Nanobody edits against a DUF768 domain-containing protein from Bosea, step by step

The target is a DUF768 domain-containing protein from an unclassified Bosea species, and the binder is a nanobody.

Target sequence: MSERGVAFVERWIAENISSEDFLEQGVDARFDIFTRSALAAARQSGIPEGEILEEFPDLSSRMAEAVQGAADNELRRQVENDD

Starting nanobody: QVQLVESGGGLVQPGGSLRLSCVASGFTSDNFENNWFRQAPGKEREFVAGVFVEYDFYYYADSVKGRFTVSRDDAKNTVYLQMNSLKPEDTGVYYCKRKDFTTHEELWGQGTQVTVSS

The two are predicted to dock like this:
Amino acid sequence: MSERGVAFVERWIAENISSEDFLEQGVDARFDIFTRSALAAARQSGIPEGEILEEFPDLSSRMAEAVQGAADNELRRQVENDD
Amino acid sequence: QVQLVESGGGLVQPGGSLRLSCVASGFTSDNFENNWFRQAPGKEREFVAGVFVEYDFYYYADSVKGRFTVSRDDAKNTVYLQMNSLKPEDTGVYYCKRKDFTTHEELWGQGTQVTVSS
């Protein structure tokens, strides 16, 4: 169990994933790339990628969820603020 | 601060080739994603191709795989889109987008027109 690994990934997502990352005709390979980027950032902070992958066996799915969630939140915000 | 400028668009016959350039100024990070998008008249903007520079990792939309190639010249701070075997369906305004994972900034260029017509 790596609490620092989980915290790092969630912080990376918060800092790097936005609604502008949503592609209407998705390119699933991008989620793998977000995964690689997050793992590289973790390594530079002293967290080996194996430690993170133990907590997130399918980190690319988490990235896909993050992108979709950001897009859904932005759409909801626009609908609520549309005057 | 950072500017992206596309160039290299134009009119070309079906089967022809073009090379688009995206020049970045004021950029200091080596950790970015550079994407190409396009928008045809009457259609939504769509992803074409991209690169995550730190990992030398390139990826493409299915509609352009095998015909388009992304490359770069780091000394010129430039990312290229080589477009071969062009089809009328490739017509549109091509945009360069860059996300910097160090600064967390996203920037768009102004676009360059590509027209494929006989």

Every structure and every binding effect described here is a computed prediction, not a laboratory measurement.

Step 1. Y55S, Y59T and F101P go in together, and the set is predicted to weaken binding. Y55 and Y59 sit in CDR2 and F101 in CDR3. All three edits remove an aromatic ring, and the last also brings in a rigid proline. Neither the baseline nor the variant has a reliably modelled position on the target, so contacts can't explain the result. Lost aromatic surface is a plausible cause, no more. The baseline stays the starting design.

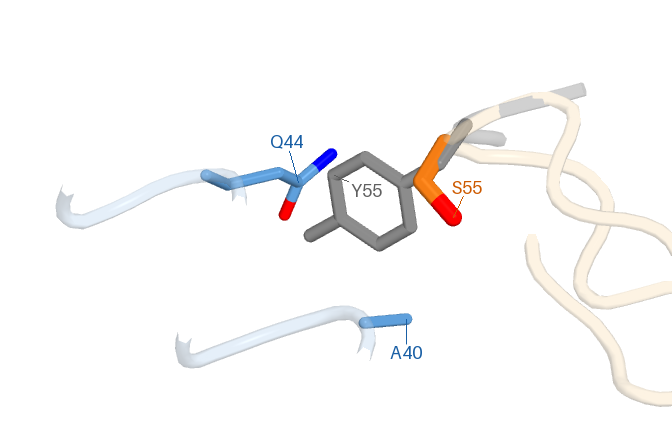
Close-up of Y55S, with the old binder laid onto the new pose: old side chain gray, new one orange, target residues A40 and Q44 blue. Only one of the repeated predictions is pictured each time, with dashes for its possible hydrogen bonds; only those that persist from model to model count as bonds in the text.

Step 2. E33V (CDR1) is combined with F52R, F57W and Y59D (all CDR2), and the modelled interaction gets weaker. The edits trade an acid for a greasy valine, two aromatics for charged residues, and one aromatic for a larger one. With no dependable placement before or after, the contacts are silent on which edit matters. The starting design remains the baseline.

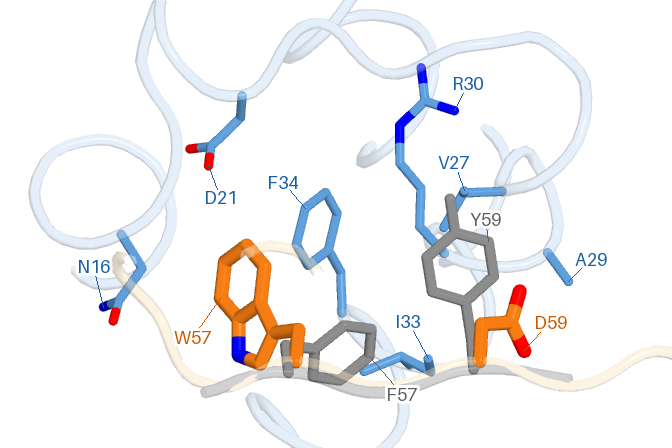
Close-up of F57W and Y59D, with the old binder laid onto the new pose and target residues N16, D21, V27, A29, R30, I33 and F34.

Step 3. F57L, a single edit in CDR2, is expected to reduce affinity. Both side chains are hydrophobic, so what changes is mainly the flat aromatic ring, and its loss may be what costs here. That is inference from chemistry alone, because the model still can't place either version with confidence. The baseline is unchanged.

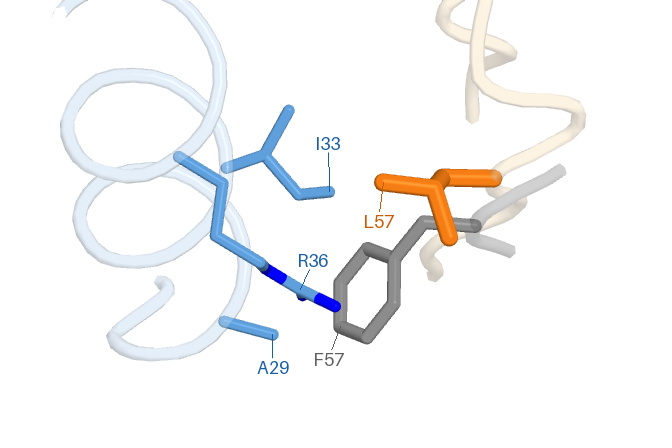
Close-up of F57L, with target residues A29, I33 and R36.

Step 4. E54G in CDR2 joins K99H, H104A and E106S in CDR3, and the four together are predicted to be harmful. They remove two acids, swap a lysine for a histidine, and shrink another histidine to alanine. No trustworthy interface is available on either side of the comparison, so the blame can't be divided among them. The starting design carries on.

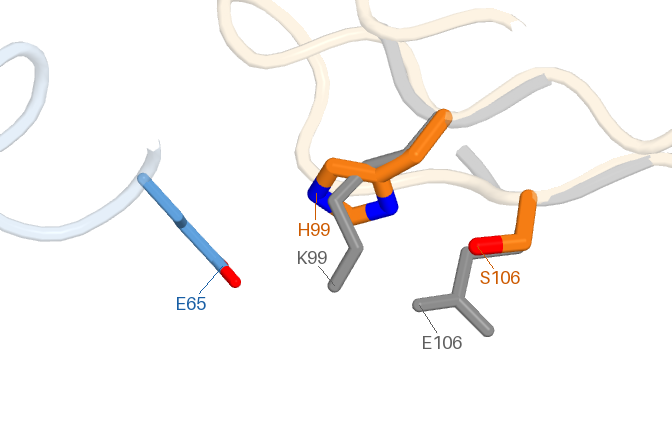
Close-up of K99H and E106S, with the old binder laid onto the new pose and target residue E65.

Step 5. Y55K, F101A and E106R are made together, and they are predicted to weaken binding. Two aromatics disappear, one from CDR2 and one from CDR3, while E106 in CDR3 flips from negative to positive. The placement is again uncertain for both versions, so the contacts offer no explanation. The baseline is still the starting design.

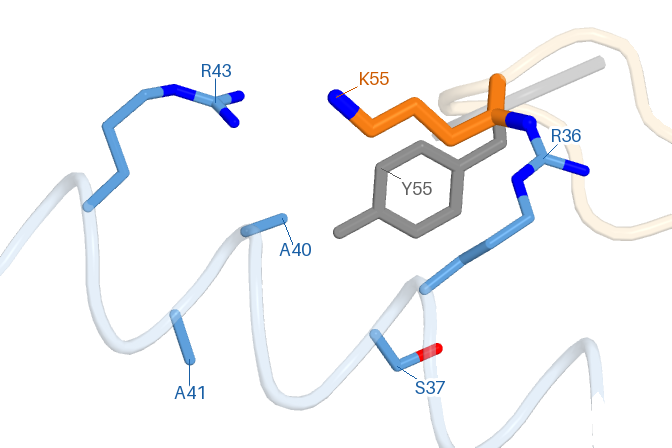
Close-up of Y55K, with target residues R36, S37, A40, A41 and R43.

Step 6. H104A, a lone CDR3 edit, makes the modelled interaction stronger. The starting design had no confident placement; the variant does, with A104 against target E15, on a helix. A small side chain may simply fit better at this spot than a bulky histidine. H104A was also part of step 4, but here it is tested by itself. This design becomes the new baseline.

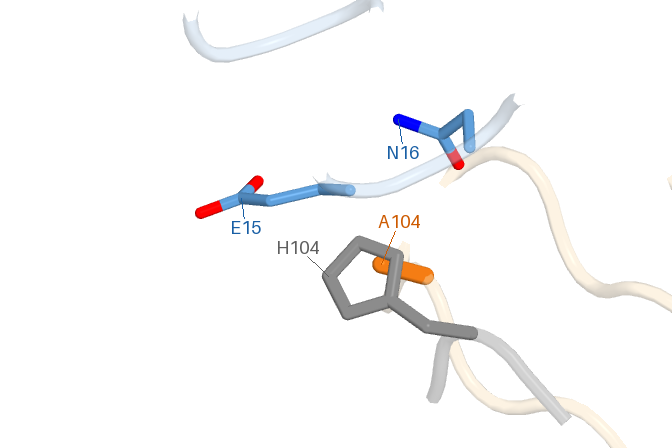
Close-up of H104A, with target residues E15 and N16.

Step 7. E33I, K99H, T102D and A104H are tried together, and the set is predicted to weaken binding greatly. In the baseline, E33 sits near target D21, an unfavorable pairing of like charges, so replacing it looks reasonable on paper. But K99 hydrogen-bonds to the backbone of target E15 and lies against N16, while A104 touches E15; T102 has no lasting contact. The variant loses its confident placement. Altering K99 and restoring the bulky H104 are both suspects, but neither is isolated. The baseline from step 6 stands.

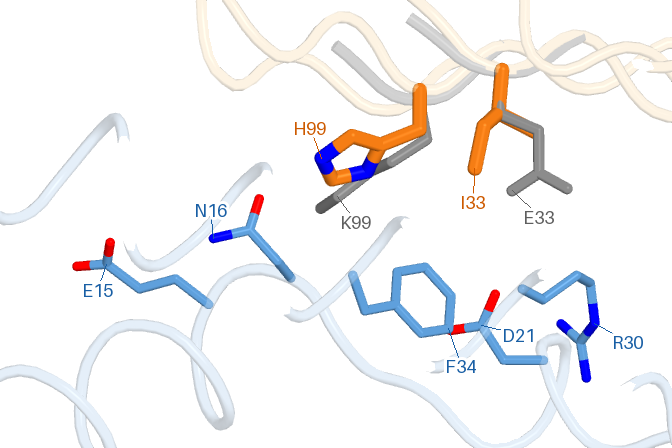
Close-up of K99H and E33I, with the variant laid onto the earlier design's pose and target residues E15, N16, D21, R30 and F34.

Step 8. E33Q, F52W, Y55H and Y59M are expected to reduce affinity sharply as a group. In the baseline, three CDR2 aromatics cover the target: F52 against R30, I33 and F34; Y55 against I33 and R36; Y59 against L23 and R30. E33 in CDR1 is again the residue near D21. The variant has no dependable pose, and a disturbed aromatic patch is the likeliest reading, though the edits can't be separated. The baseline is kept.

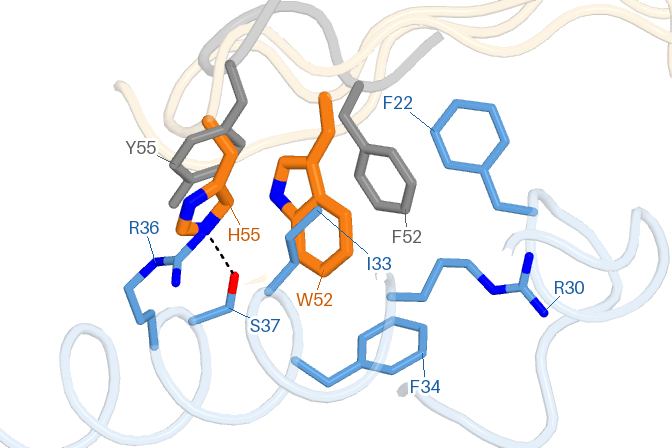
Close-up of F52W and Y55H, with target residues F22, R30, I33, F34, R36 and S37.

Step 9. N31G (CDR1), F57N (CDR2) and F101T (CDR3) together are predicted to be severely harmful. The baseline's F57 rests on target V27, A29 and I33, and its F101 on W12, N16, F34 and S37; N31 makes only slight contact with S37. Putting small or polar side chains where two phenylalanines meet largely hydrophobic surface probably gives up much of that packing. The variant's placement is no longer confident, and the baseline doesn't move.

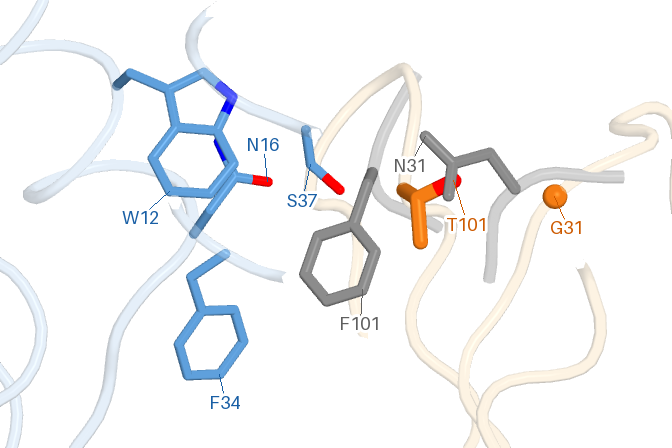
Close-up of F101T and N31G, with the variant laid onto the earlier design's pose and target residues W12, N16, F34 and S37.

Step 10. With F32Y (CDR1), Y55E (CDR2) and K99H (CDR3), the modelled interaction gets much weaker. F32 has no lasting contact in the baseline. Y55 lies on target I33 and R36, and K99 holds the E15 backbone and touches N16. A glutamate at 55 could in principle attract R36, but it gives up the ring that covers I33. The confident pose is gone, and which edit is responsible stays open. The step 6 design continues as the baseline.

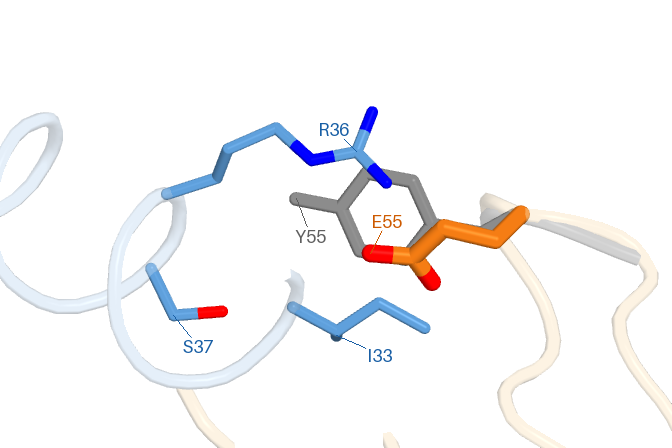
Close-up of Y55E, with the variant laid onto the earlier design's pose and target residues I33, R36 and S37.

Step 11. A104P, alone in CDR3, is predicted to weaken binding by a large margin. The baseline's alanine sits against target E15; with proline, no confident placement survives. Proline is bulkier than alanine and stiffens the backbone, and either property could upset the loop here. The baseline keeps its alanine.

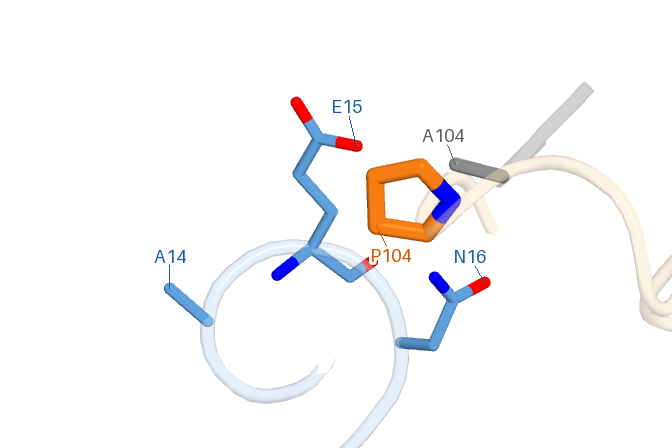
Close-up of A104P, with the variant laid onto the earlier design's pose and target residues A14, E15 and N16.

Step 12. E54L and Y55Q in CDR2, with F101Y in CDR3, are predicted to strengthen binding greatly. L54 replaces a glutamate that had no lasting contact and just reaches target A40. Q55 still covers I33 and R36 and adds a hydrogen bond to S37. Y101 keeps its place on W12, N16 and S37, gives up F34, and its backbone now hydrogen-bonds to W12. Added polar contacts without loss of the main packing may explain the gain, but the three edits share the credit. This is the new baseline.

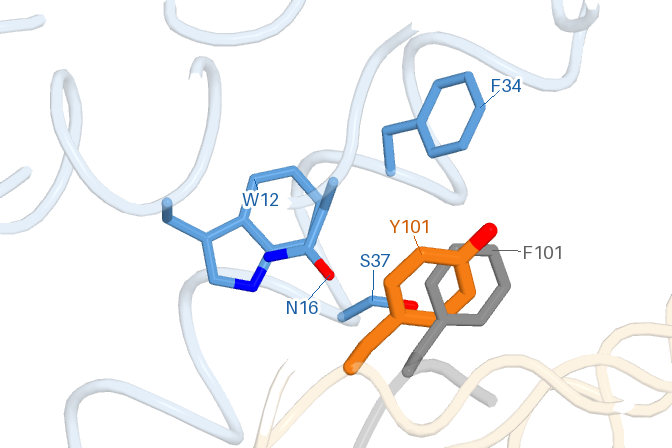
Close-up of F101Y, with target residues W12, N16, F34 and S37.

Step 13. E33K (CDR1), F57Y (CDR2), and T102D and E106S (both CDR3) are predicted to be helpful together. K33 turns a clash of like charges with target D21 into salt bridges with D21 and E24, despite R30 being close. Y57 still packs on V27 and I33 and now hydrogen-bonds to the backbone of G26 and D28. D102 rests on Q44, and S106 removes a negative charge near E20. Better charge matching is a fair inference, although no single edit is isolated. The baseline moves to this design.

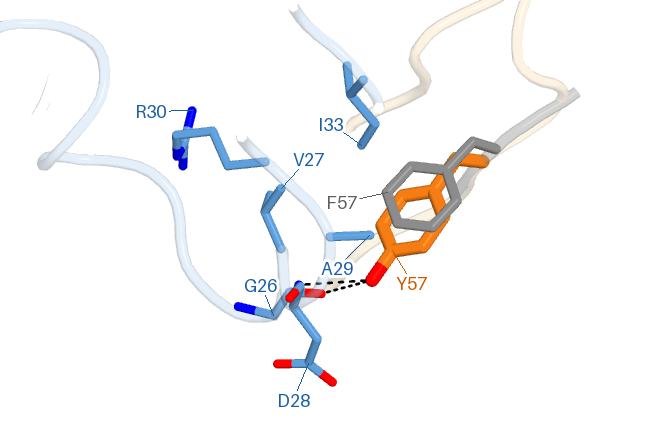
Close-up of F57Y, with target residues G26, V27, D28, A29, R30 and I33.

Step 14. A104I, by itself in CDR3, is expected to reduce affinity severely. I104 still touches target E15, as A104 does, so that contact can't account for the drop. Elsewhere, K33 and N35 stop packing on E24 and F37 leaves L23, while F52 gains R30 and F34. The extra bulk may shift the whole binder slightly. The baseline holds.

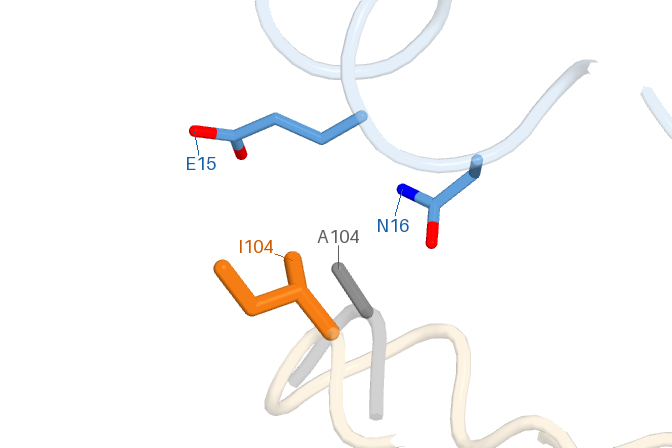
Close-up of A104I, with target residues E15 and N16.

Step 15. N35D (CDR1), Y57I and Y59F (both CDR2) together make the modelled interaction weaker. N35 hydrogen-bonds to target E24, whereas D35 places a second negative charge beside it. I57 keeps I33 but loses V27 and the backbone hydrogen bonds to G26 and D28. F59 trades E24, G26 and V27 for Q25. Like-charge repulsion and lost polar contacts both fit the result, in unknown shares. The baseline is retained.

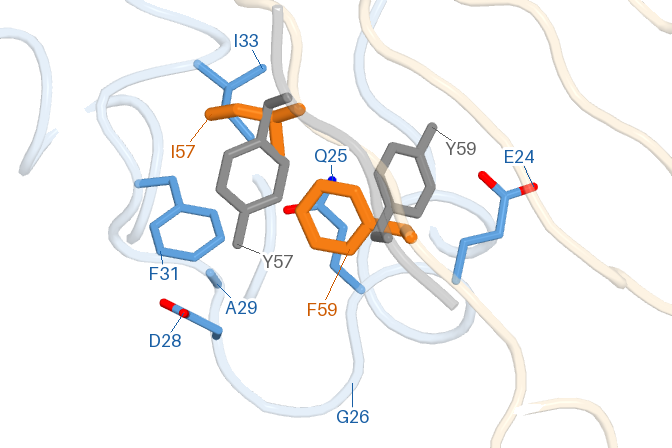
Close-up of Y57I and Y59F, with target residues E24, Q25, G26, D28, A29, F31 and I33.

Step 16. L54G, Q55D, K99H and Y101F are predicted to be strongly harmful in combination. D55 gains a salt bridge with target R36 but loses its hydrogen bonds to S37 and the I33 backbone. H99 keeps N16 but lets go of the E15 backbone. F101 packs just as Y101 does, without the backbone hydrogen bond to W12. G54 loses a light touch on R36, S37 and A40. The lost hydrogen bonds seem to outweigh one new salt bridge. The step 13 design is still the baseline.

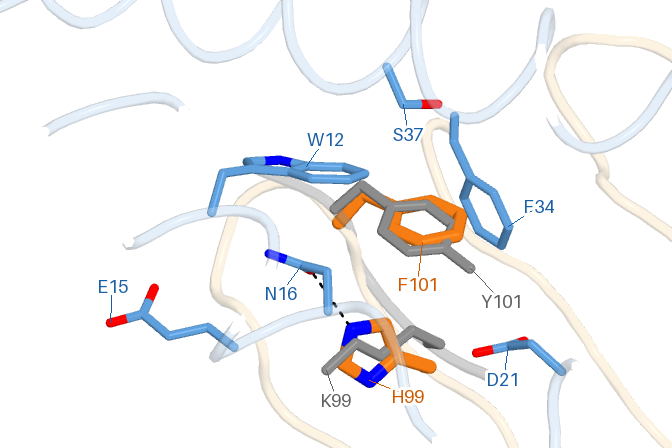
Close-up of Y101F and K99H, with target residues W12, E15, N16, D21, F34 and S37.

Step 17. K33G, a single CDR1 edit, is predicted to weaken binding. The baseline's K33 forms salt bridges with target D21 and E24; glycine has no side chain to replace them, and nearby packing on E24 and L23 thins out too. Losing a positive charge beside two acids is the simplest explanation. K33 stays.

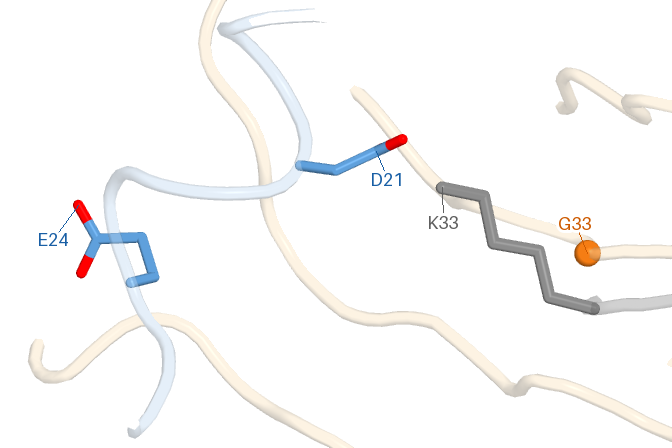
Close-up of K33G, with target residues D21 and E24.

The best design overall is therefore the one from step 13, with a far stronger predicted interaction than the start.

Final nanobody: QVQLVESGGGLVQPGGSLRLSCVASGFTSDNFKNNWFRQAPGKEREFVAGVFVLQDYYYYADSVKGRFTVSRDDAKNTVYLQMNSLKPEDTGVYYCKRKDYDTAESLWGQGTQVTVSS

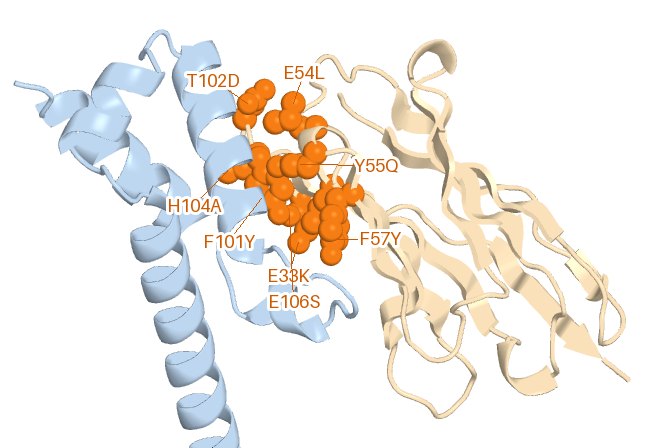
The whole final complex, target pale blue and binder pale orange, with the side chains that differ from the start as orange spheres.

What does this target want from a binder? The predictions favor a lysine at 33, facing the acids D21 and E24; glycine there is worse on its own, and an acid sits badly near D21. They also favor alanine at 104, the best-supported lesson, since histidine, proline and isoleucine each lose to it in single comparisons.

The rest is less certain because edits came together. Position 57 seems to want an aromatic that can also hydrogen-bond, and tyrosine serves in the final design. Position 101 looks similar, with tyrosine lying along W12, N16, F34 and S37. At 55, glutamine suits the mix of I33, R36 and S37, while charged replacements appear only in losing sets. K99 is worth keeping, as histidine there never appears in a winning set. F52, Y59 and N35 are also safest left alone. In short, the predictions favor positive charge toward D21 and E24, aromatic and polar contacts along the helices and the loop from E24 to A29, and a small residue beside E15. They advise against extra negative charge near the target's acids and bulk at 104.